# Nanobody design against the PpiC domain of SurA

The target was the PpiC domain of the chaperone SurA from Methylococcus capsulatus.

Target sequence: DREYRLGHILIATPREASPDEVKKARERADRVVKELKAGLDFKDASIRYSDDPQALEGGDLGWRKLSEIPSHIAEVVGGMKDGEVSDPIRSPGGYHIVKMLA

Starting nanobody, numbered sequentially along the chain: EVQLQASGGGLVQAGGSLRLSCAASRSLSSIVSMGWYRQAPGKQRELVASILSSGSTSYPDSVKGRFAISRDNAENTVYLQMNSLKPEDTAVYYCNTLGSFYGEFWGQGTQVTVSS

All structures and outcomes here came from computer prediction, not measurement, and real binding may differ.

Trial 1. L98I left the binder's predicted hold on the target tighter than that of the starting design. In CDR3, leucine and isoleucine both lay against R15, in a target loop. With isoleucine, binder N96 gained a backbone hydrogen bond to R15 and binder E104 reached target P92. Branching closer to the backbone may have settled the neighbouring residues into a better fit. This variant became the incumbent.

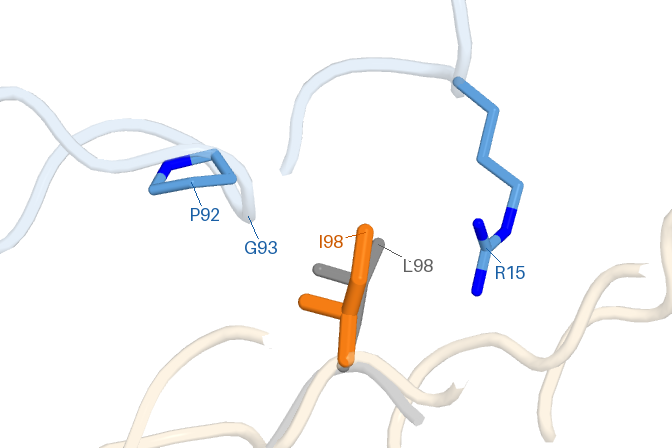
L98I near target R15, P92 and G93, with the old side chain in gray, the new one in orange and target residues in blue. Throughout, dashed lines are the polar contacts of just the one model drawn; the text follows the consensus of the predictions, so the two can differ.

Trial 2. The S50D variant, modelled with the target, seemed about as strong a binder as the incumbent. The CDR2 serine had only grazed target R15, whereas aspartate rested against it and formed a salt bridge. The charges were complementary, but the cost of stripping water from them may have offset the gain. The incumbent stayed.

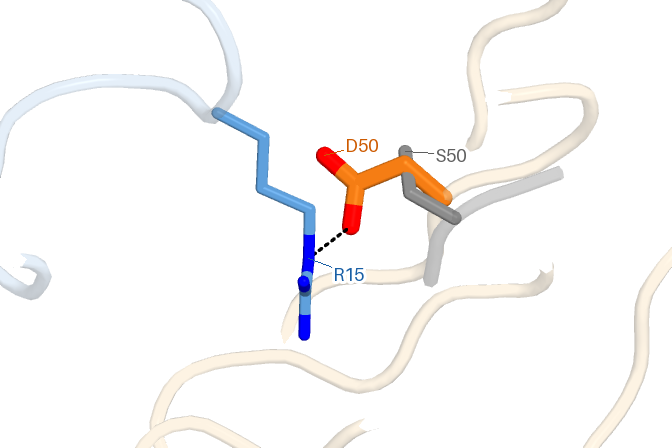
S50D beside target R15.

Trial 3. Affinity following I31M was predicted to stay near the incumbent's. The CDR1 isoleucine had no lasting contact with the target, and methionine only brushed target P53, which suggested a position with little part in the interface. The replacement was not kept.

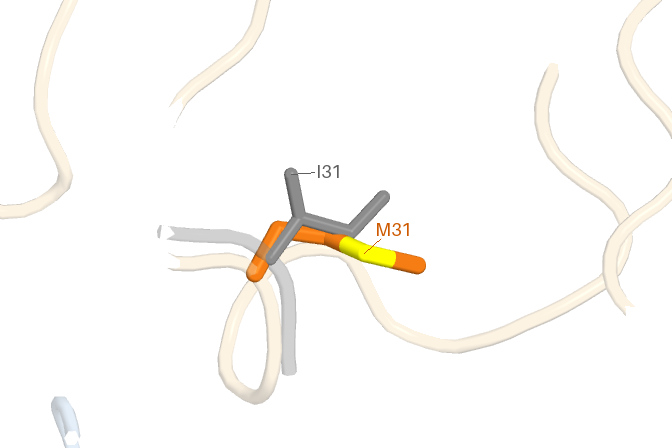
I31M, with no target residue near enough to be drawn.

Trial 4. S30I/M34A/I98H left the predicted hold far looser than the incumbent's, and the complex could not be modelled reliably. In CDR1, S30 had lightly touched target P53, and M34 had done the same with target R15. Histidine at 98 put a polar ring where an aliphatic side chain had met R15, while alanine at 34 may have hollowed the nanobody's core. Either could have contributed, and the variant was dropped.

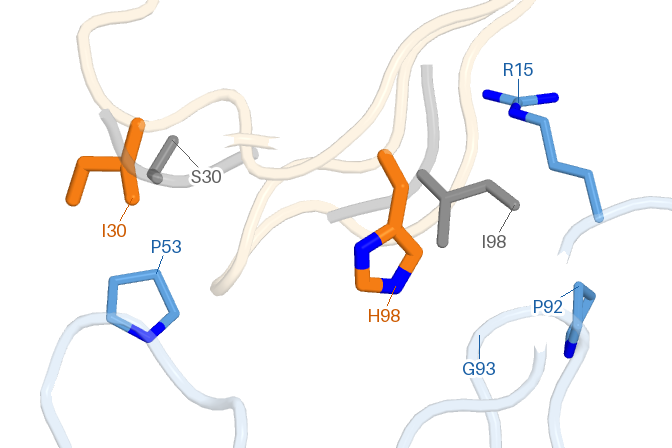
I98H and S30I laid onto the earlier design's pose, with target R15, P53, P92 and G93.

Trial 5. The S58T/I98E/Y102E variant looked much like the incumbent in modelled binding strength. Position 58 in CDR2 stayed clear of the target. In CDR3, E98 kept the contact with target R15 and added a salt bridge, while E102 exchanged tyrosine's hydrogen bond to target R64 and contact with target P70 for a salt bridge to R64. Binder V32 and S50 gained contacts, but hydrogen bonds from binder Y37, N96 and S100 to target E16, R15 and D52, respectively, were lost. Gains and losses apparently cancelled, and the incumbent stood.

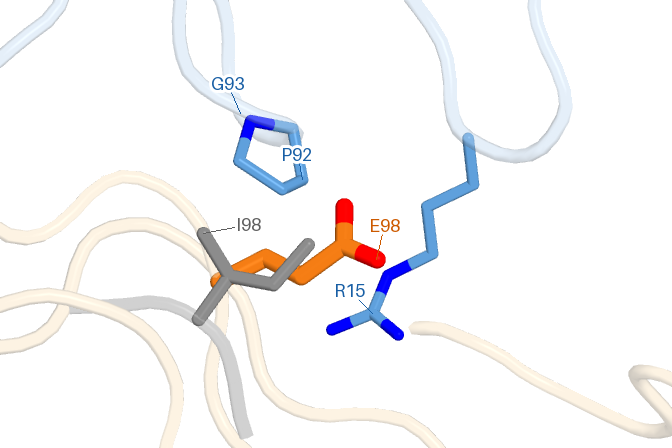
I98E with target R15, P92 and G93.

Trial 6. Following I31M/S50D/G99L, predicted affinity rose above the incumbent's. D50 again formed a salt bridge with target R15, M31 skimmed target P53, and position 99 in CDR3 made no stable target contact as either residue. Binder I98 now reached target G93, while Y37 lost its hydrogen bond to target E16. Since I31M and S50D had each been neutral alone, leucine may have helped by restricting a flexible loop, but G99L was not tested separately and the combination may have mattered. All three were carried forward.

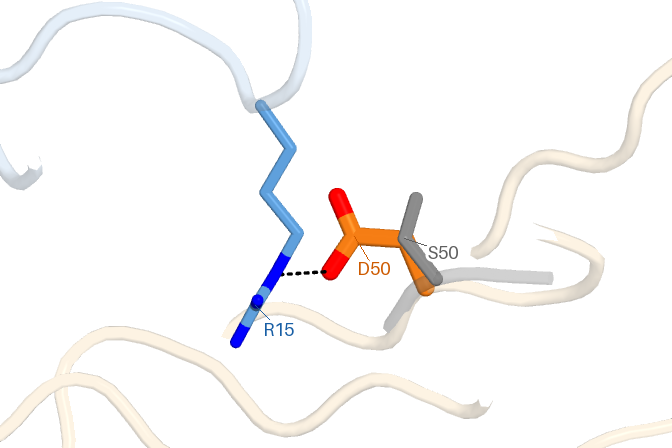
S50D, within the combined variant, beside target R15.

Trial 7. G35A/D50E/S100R loosened the predicted hold relative to the incumbent. A35 in CDR1 pressed closer to target R15, and E50 preserved the salt bridge to it. In CDR3, S100 had hydrogen-bonded to target D52. Arginine formed a salt bridge there and reached target H8 and L61, but also brought its positive charge close to target R64. Despite further new contacts, binder Y102 lost its hydrogen bond to R64, Y37 lost its bond to R15, and L47 left target E16. Repulsion and crowding were plausible causes, and none of the replacements was kept.

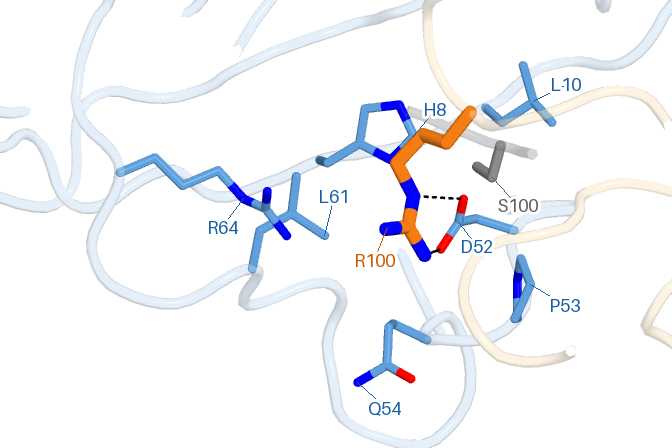
S100R among target H8, D52, L61 and R64.

Trial 8. Modelled in the complex, S30F/S53M/F101L appeared to bind far more weakly than the incumbent. F30 barely reached target P53 and Q54, while M53 in CDR2 sat more firmly on P53 than serine had. In CDR3, F101 had occupied a largely hydrophobic pocket formed by target H8, L61, I69, P70 and I73. Leucine lost the L61 contact, and binder Y102 lost its hydrogen bond to target R64. An underfilled pocket was a likely contributor, though it was not isolated. The incumbent remained.

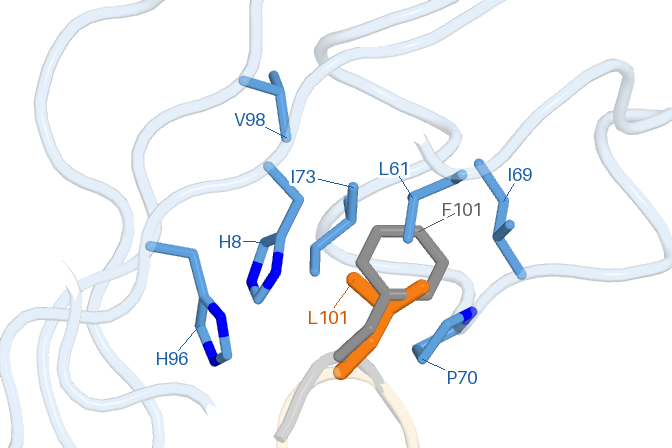
F101L among target H8, L61, I69, P70 and I73.

Trial 9. Affinity after S30R/S100E/F101V was predicted to fall far below the incumbent's, with no dependable binding arrangement. R30 added charge at the edge of the site. Glutamate at 100 replaced a hydrogen-bond partner of target D52 with a like charge, and valine at 101 offered much less surface to the pocket. Both CDR3 replacements could have been damaging, and the variant was discarded.

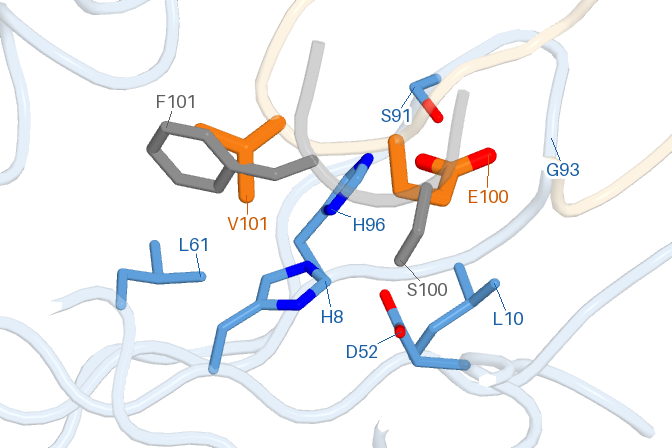
F101V and S100E near target H8, L10, D52 and L61.

Trial 10. V32D/S100R/F101Y left the expected hold far looser than the incumbent's, and the binder could not be placed with confidence. V32 in CDR1 had rested on target L10 and P53, nonpolar partners poorly suited to aspartate. Arginine again replaced the small serine at 100, and tyrosine added a hydroxyl to the ring that had filled the pocket. Their separate effects were unknown, and the incumbent was retained.

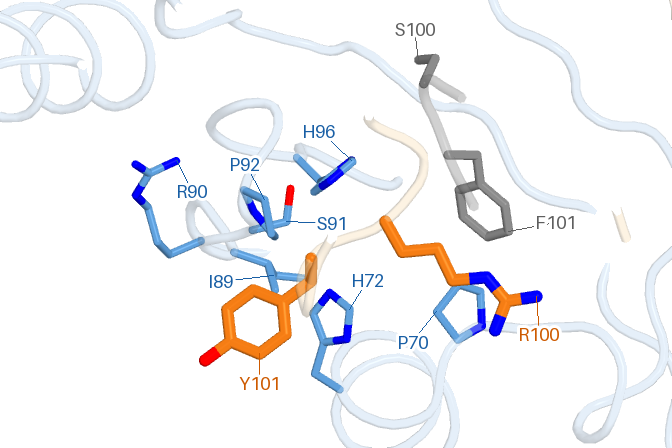
F101Y and S100R laid onto the earlier design's pose, with target P70, H72, P92 and H96 among the residues drawn.

Trial 11. The S29T/N96G/S100D variant was, by prediction, a far weaker binder than the incumbent, and its position on the target was unresolved. S29 in CDR1 had hardly touched target P53. Glycine at 96 removed a side chain that had hydrogen-bonded to target R15, and aspartate at 100 could have repelled target D52. These two seemed the likelier causes. Nothing was carried forward.

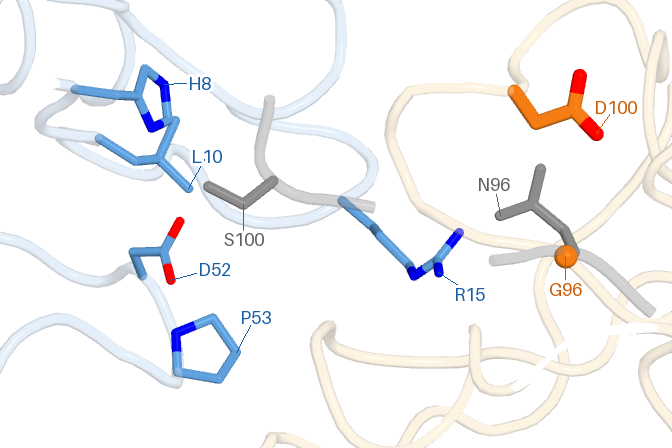
S100D and N96G laid onto the earlier design's pose, with target H8, L10, R15, D52 and P53.

Trial 12. With S29M/N96D/E104W, computed affinity dropped far below the incumbent's. M29 remained marginal at target P53, and W104 met target P92 as glutamate had. D96 turned a hydrogen bond with target R15 into a salt bridge, but binder framework residue Y37 lost its own bond to R15. Another acid alongside binder D50 may have upset the arrangement around that arginine, although the contacts did not explain so large a loss. The variant was set aside.

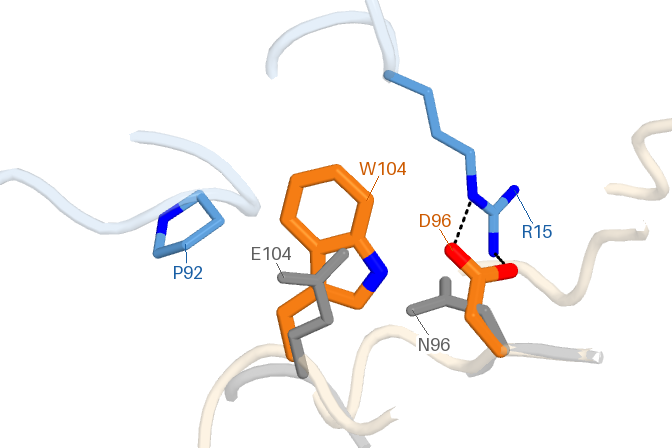
E104W and N96D with target R15 and P92.

Trial 13. F101S made the predicted hold far looser than the incumbent's, leaving no trustworthy model of the complex. A small polar side chain could hardly replace the ring's contacts with target H8, L61, I69, P70 and I73. As a lone replacement, it gave direct evidence that the modelled interface depended on this side chain. F101 was retained.

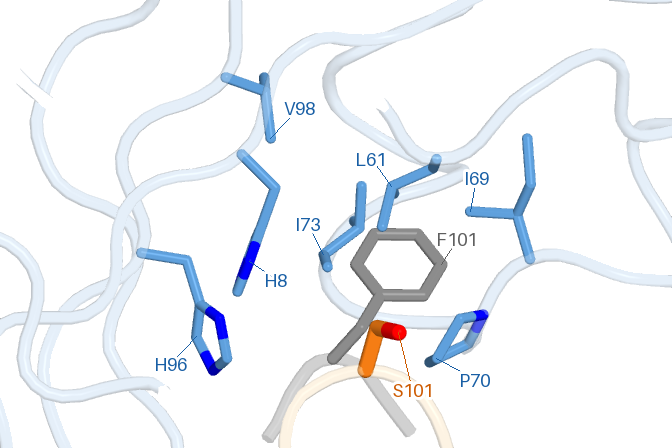
F101S with target H8, L61, I69, P70 and I73.

Trial 14. The S30I/S53N/Y102E variant, modelled with the target, seemed a stronger binder than the incumbent. I30 lightly touched target P53 and Q54, and N53 lay more closely against P53 than serine had. E102 gave up tyrosine's contact with target P70 and replaced the hydrogen bond to target R64 with a salt bridge. Binder F101 also reached R64, while E104 left target P92. Charge pairing beside the pocket may have helped, but Y102E had also been part of the neutral trial 5, and no replacement could be credited alone. This variant became the incumbent.

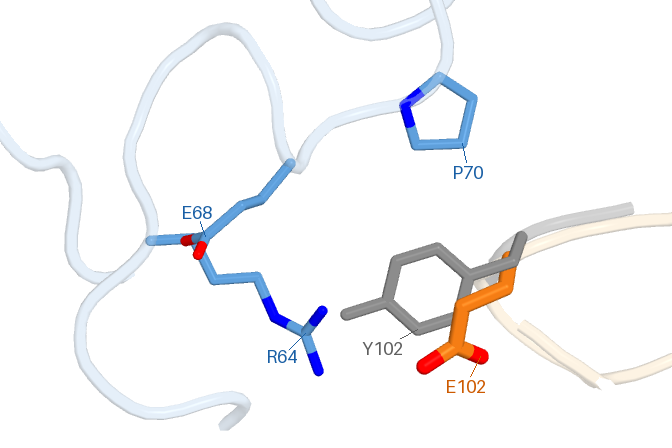
Y102E near target R64, E68 and P70.

Trial 15. Predicted affinity following I30R/V32I/E102G was far lower than the incumbent's. R30 only brushed target Q54. I32 kept the contact with target L10 but traded P53 for G93, which binder I98 no longer reached, and binder E104 returned to target P92. Glycine at 102 abolished the salt bridge to target R64 and may have made CDR3 more flexible. That loss and the shifted CDR1 contacts could both have mattered. The incumbent was unchanged.

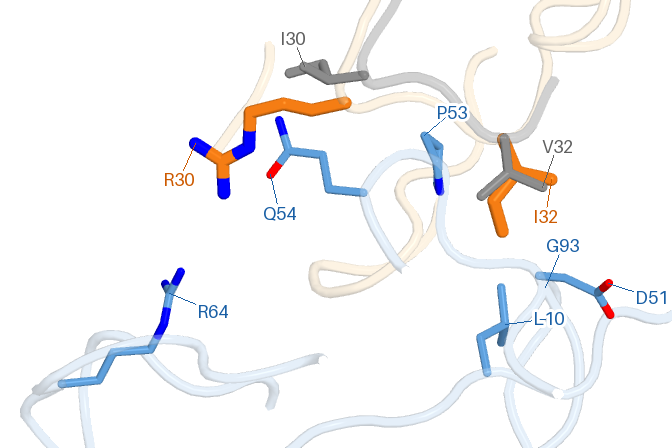
V32I and I30R near target L10, P53, Q54 and G93.

Trial 16. S58T left the predicted hold about where the incumbent's was. Neither serine nor threonine at this CDR2 position made a lasting target contact, so the extra methyl group apparently had nothing to engage. It was not adopted.

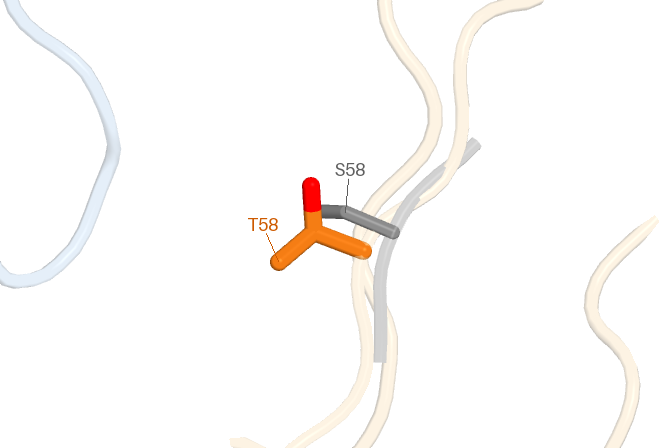
S58T, with no target residue within drawing distance.

Trial 17. The D50S/N53S/F101W variant appeared in the model to bind more weakly than the incumbent. The two restored serines barely reached target R15 and P53, where D50 and N53 had made close contact. Tryptophan stayed in the pocket and extended to target L6, but lost contact with target R64, and binder E102 lost its salt bridge to R64. The larger ring may have disturbed the pocket's rim, though the CDR2 reversions could also have been responsible. The incumbent was kept.

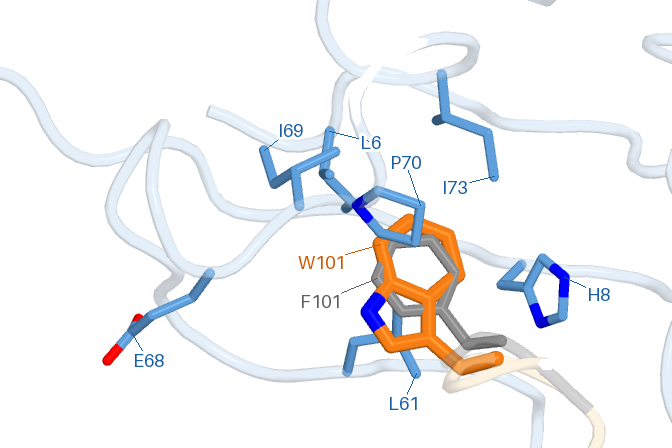
F101W among target L6, H8, L61, I69, P70 and I73.

The best design overall came from trial 14 and carried S30I/I31M/S50D/S53N/L98I/G99L/Y102E. It was predicted to bind far better than the start, with a confidently modelled interface.

Final sequence: EVQLQASGGGLVQAGGSLRLSCAASRSLSIMVSMGWYRQAPGKQRELVADILNSGSTSYPDSVKGRFAISRDNAENTVYLQMNSLKPEDTAVYYCNTILSFEGEFWGQGTQVTVSS

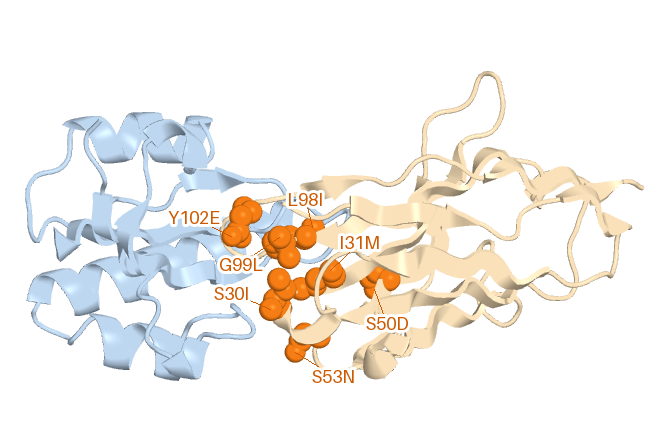
The final complex, with the target in pale blue, the binder in pale orange and side chains that differ from the start as orange spheres.

Against this target, the predictions favored phenylalanine at binder position 101, in the pocket formed by target H8, L61, I69, P70 and I73. Every variant with another residue there fared worse, although only serine was tested alone. On either side, they favored a small, neutral hydrogen-bonding residue at 100 for target D52, and glutamate at 102 to pair with target R64. Valine at binder 32 suited the nonpolar surface of target L10 and P53, with asparagine at binder 53 also covering P53.

The other anchor was target R15. The favored arrangement held it with hydrogen bonds from binder S33, Y37 and N96 and surrounded it with binder L47, D50 and I98, where isoleucine outperformed leucine. D50 remained in contact in the final model, though its earlier salt bridge was no longer evident. Binder positions 31 and 58 tolerated the replacements tried.

The predictions argued against shrinking F101 and, less directly, against charge at binder 32 or 100, replacing N96, or glycine at 102. They also gave no reason to add salt bridges for their own sake, since variants that gained one while losing existing hydrogen bonds were often no better, or worse.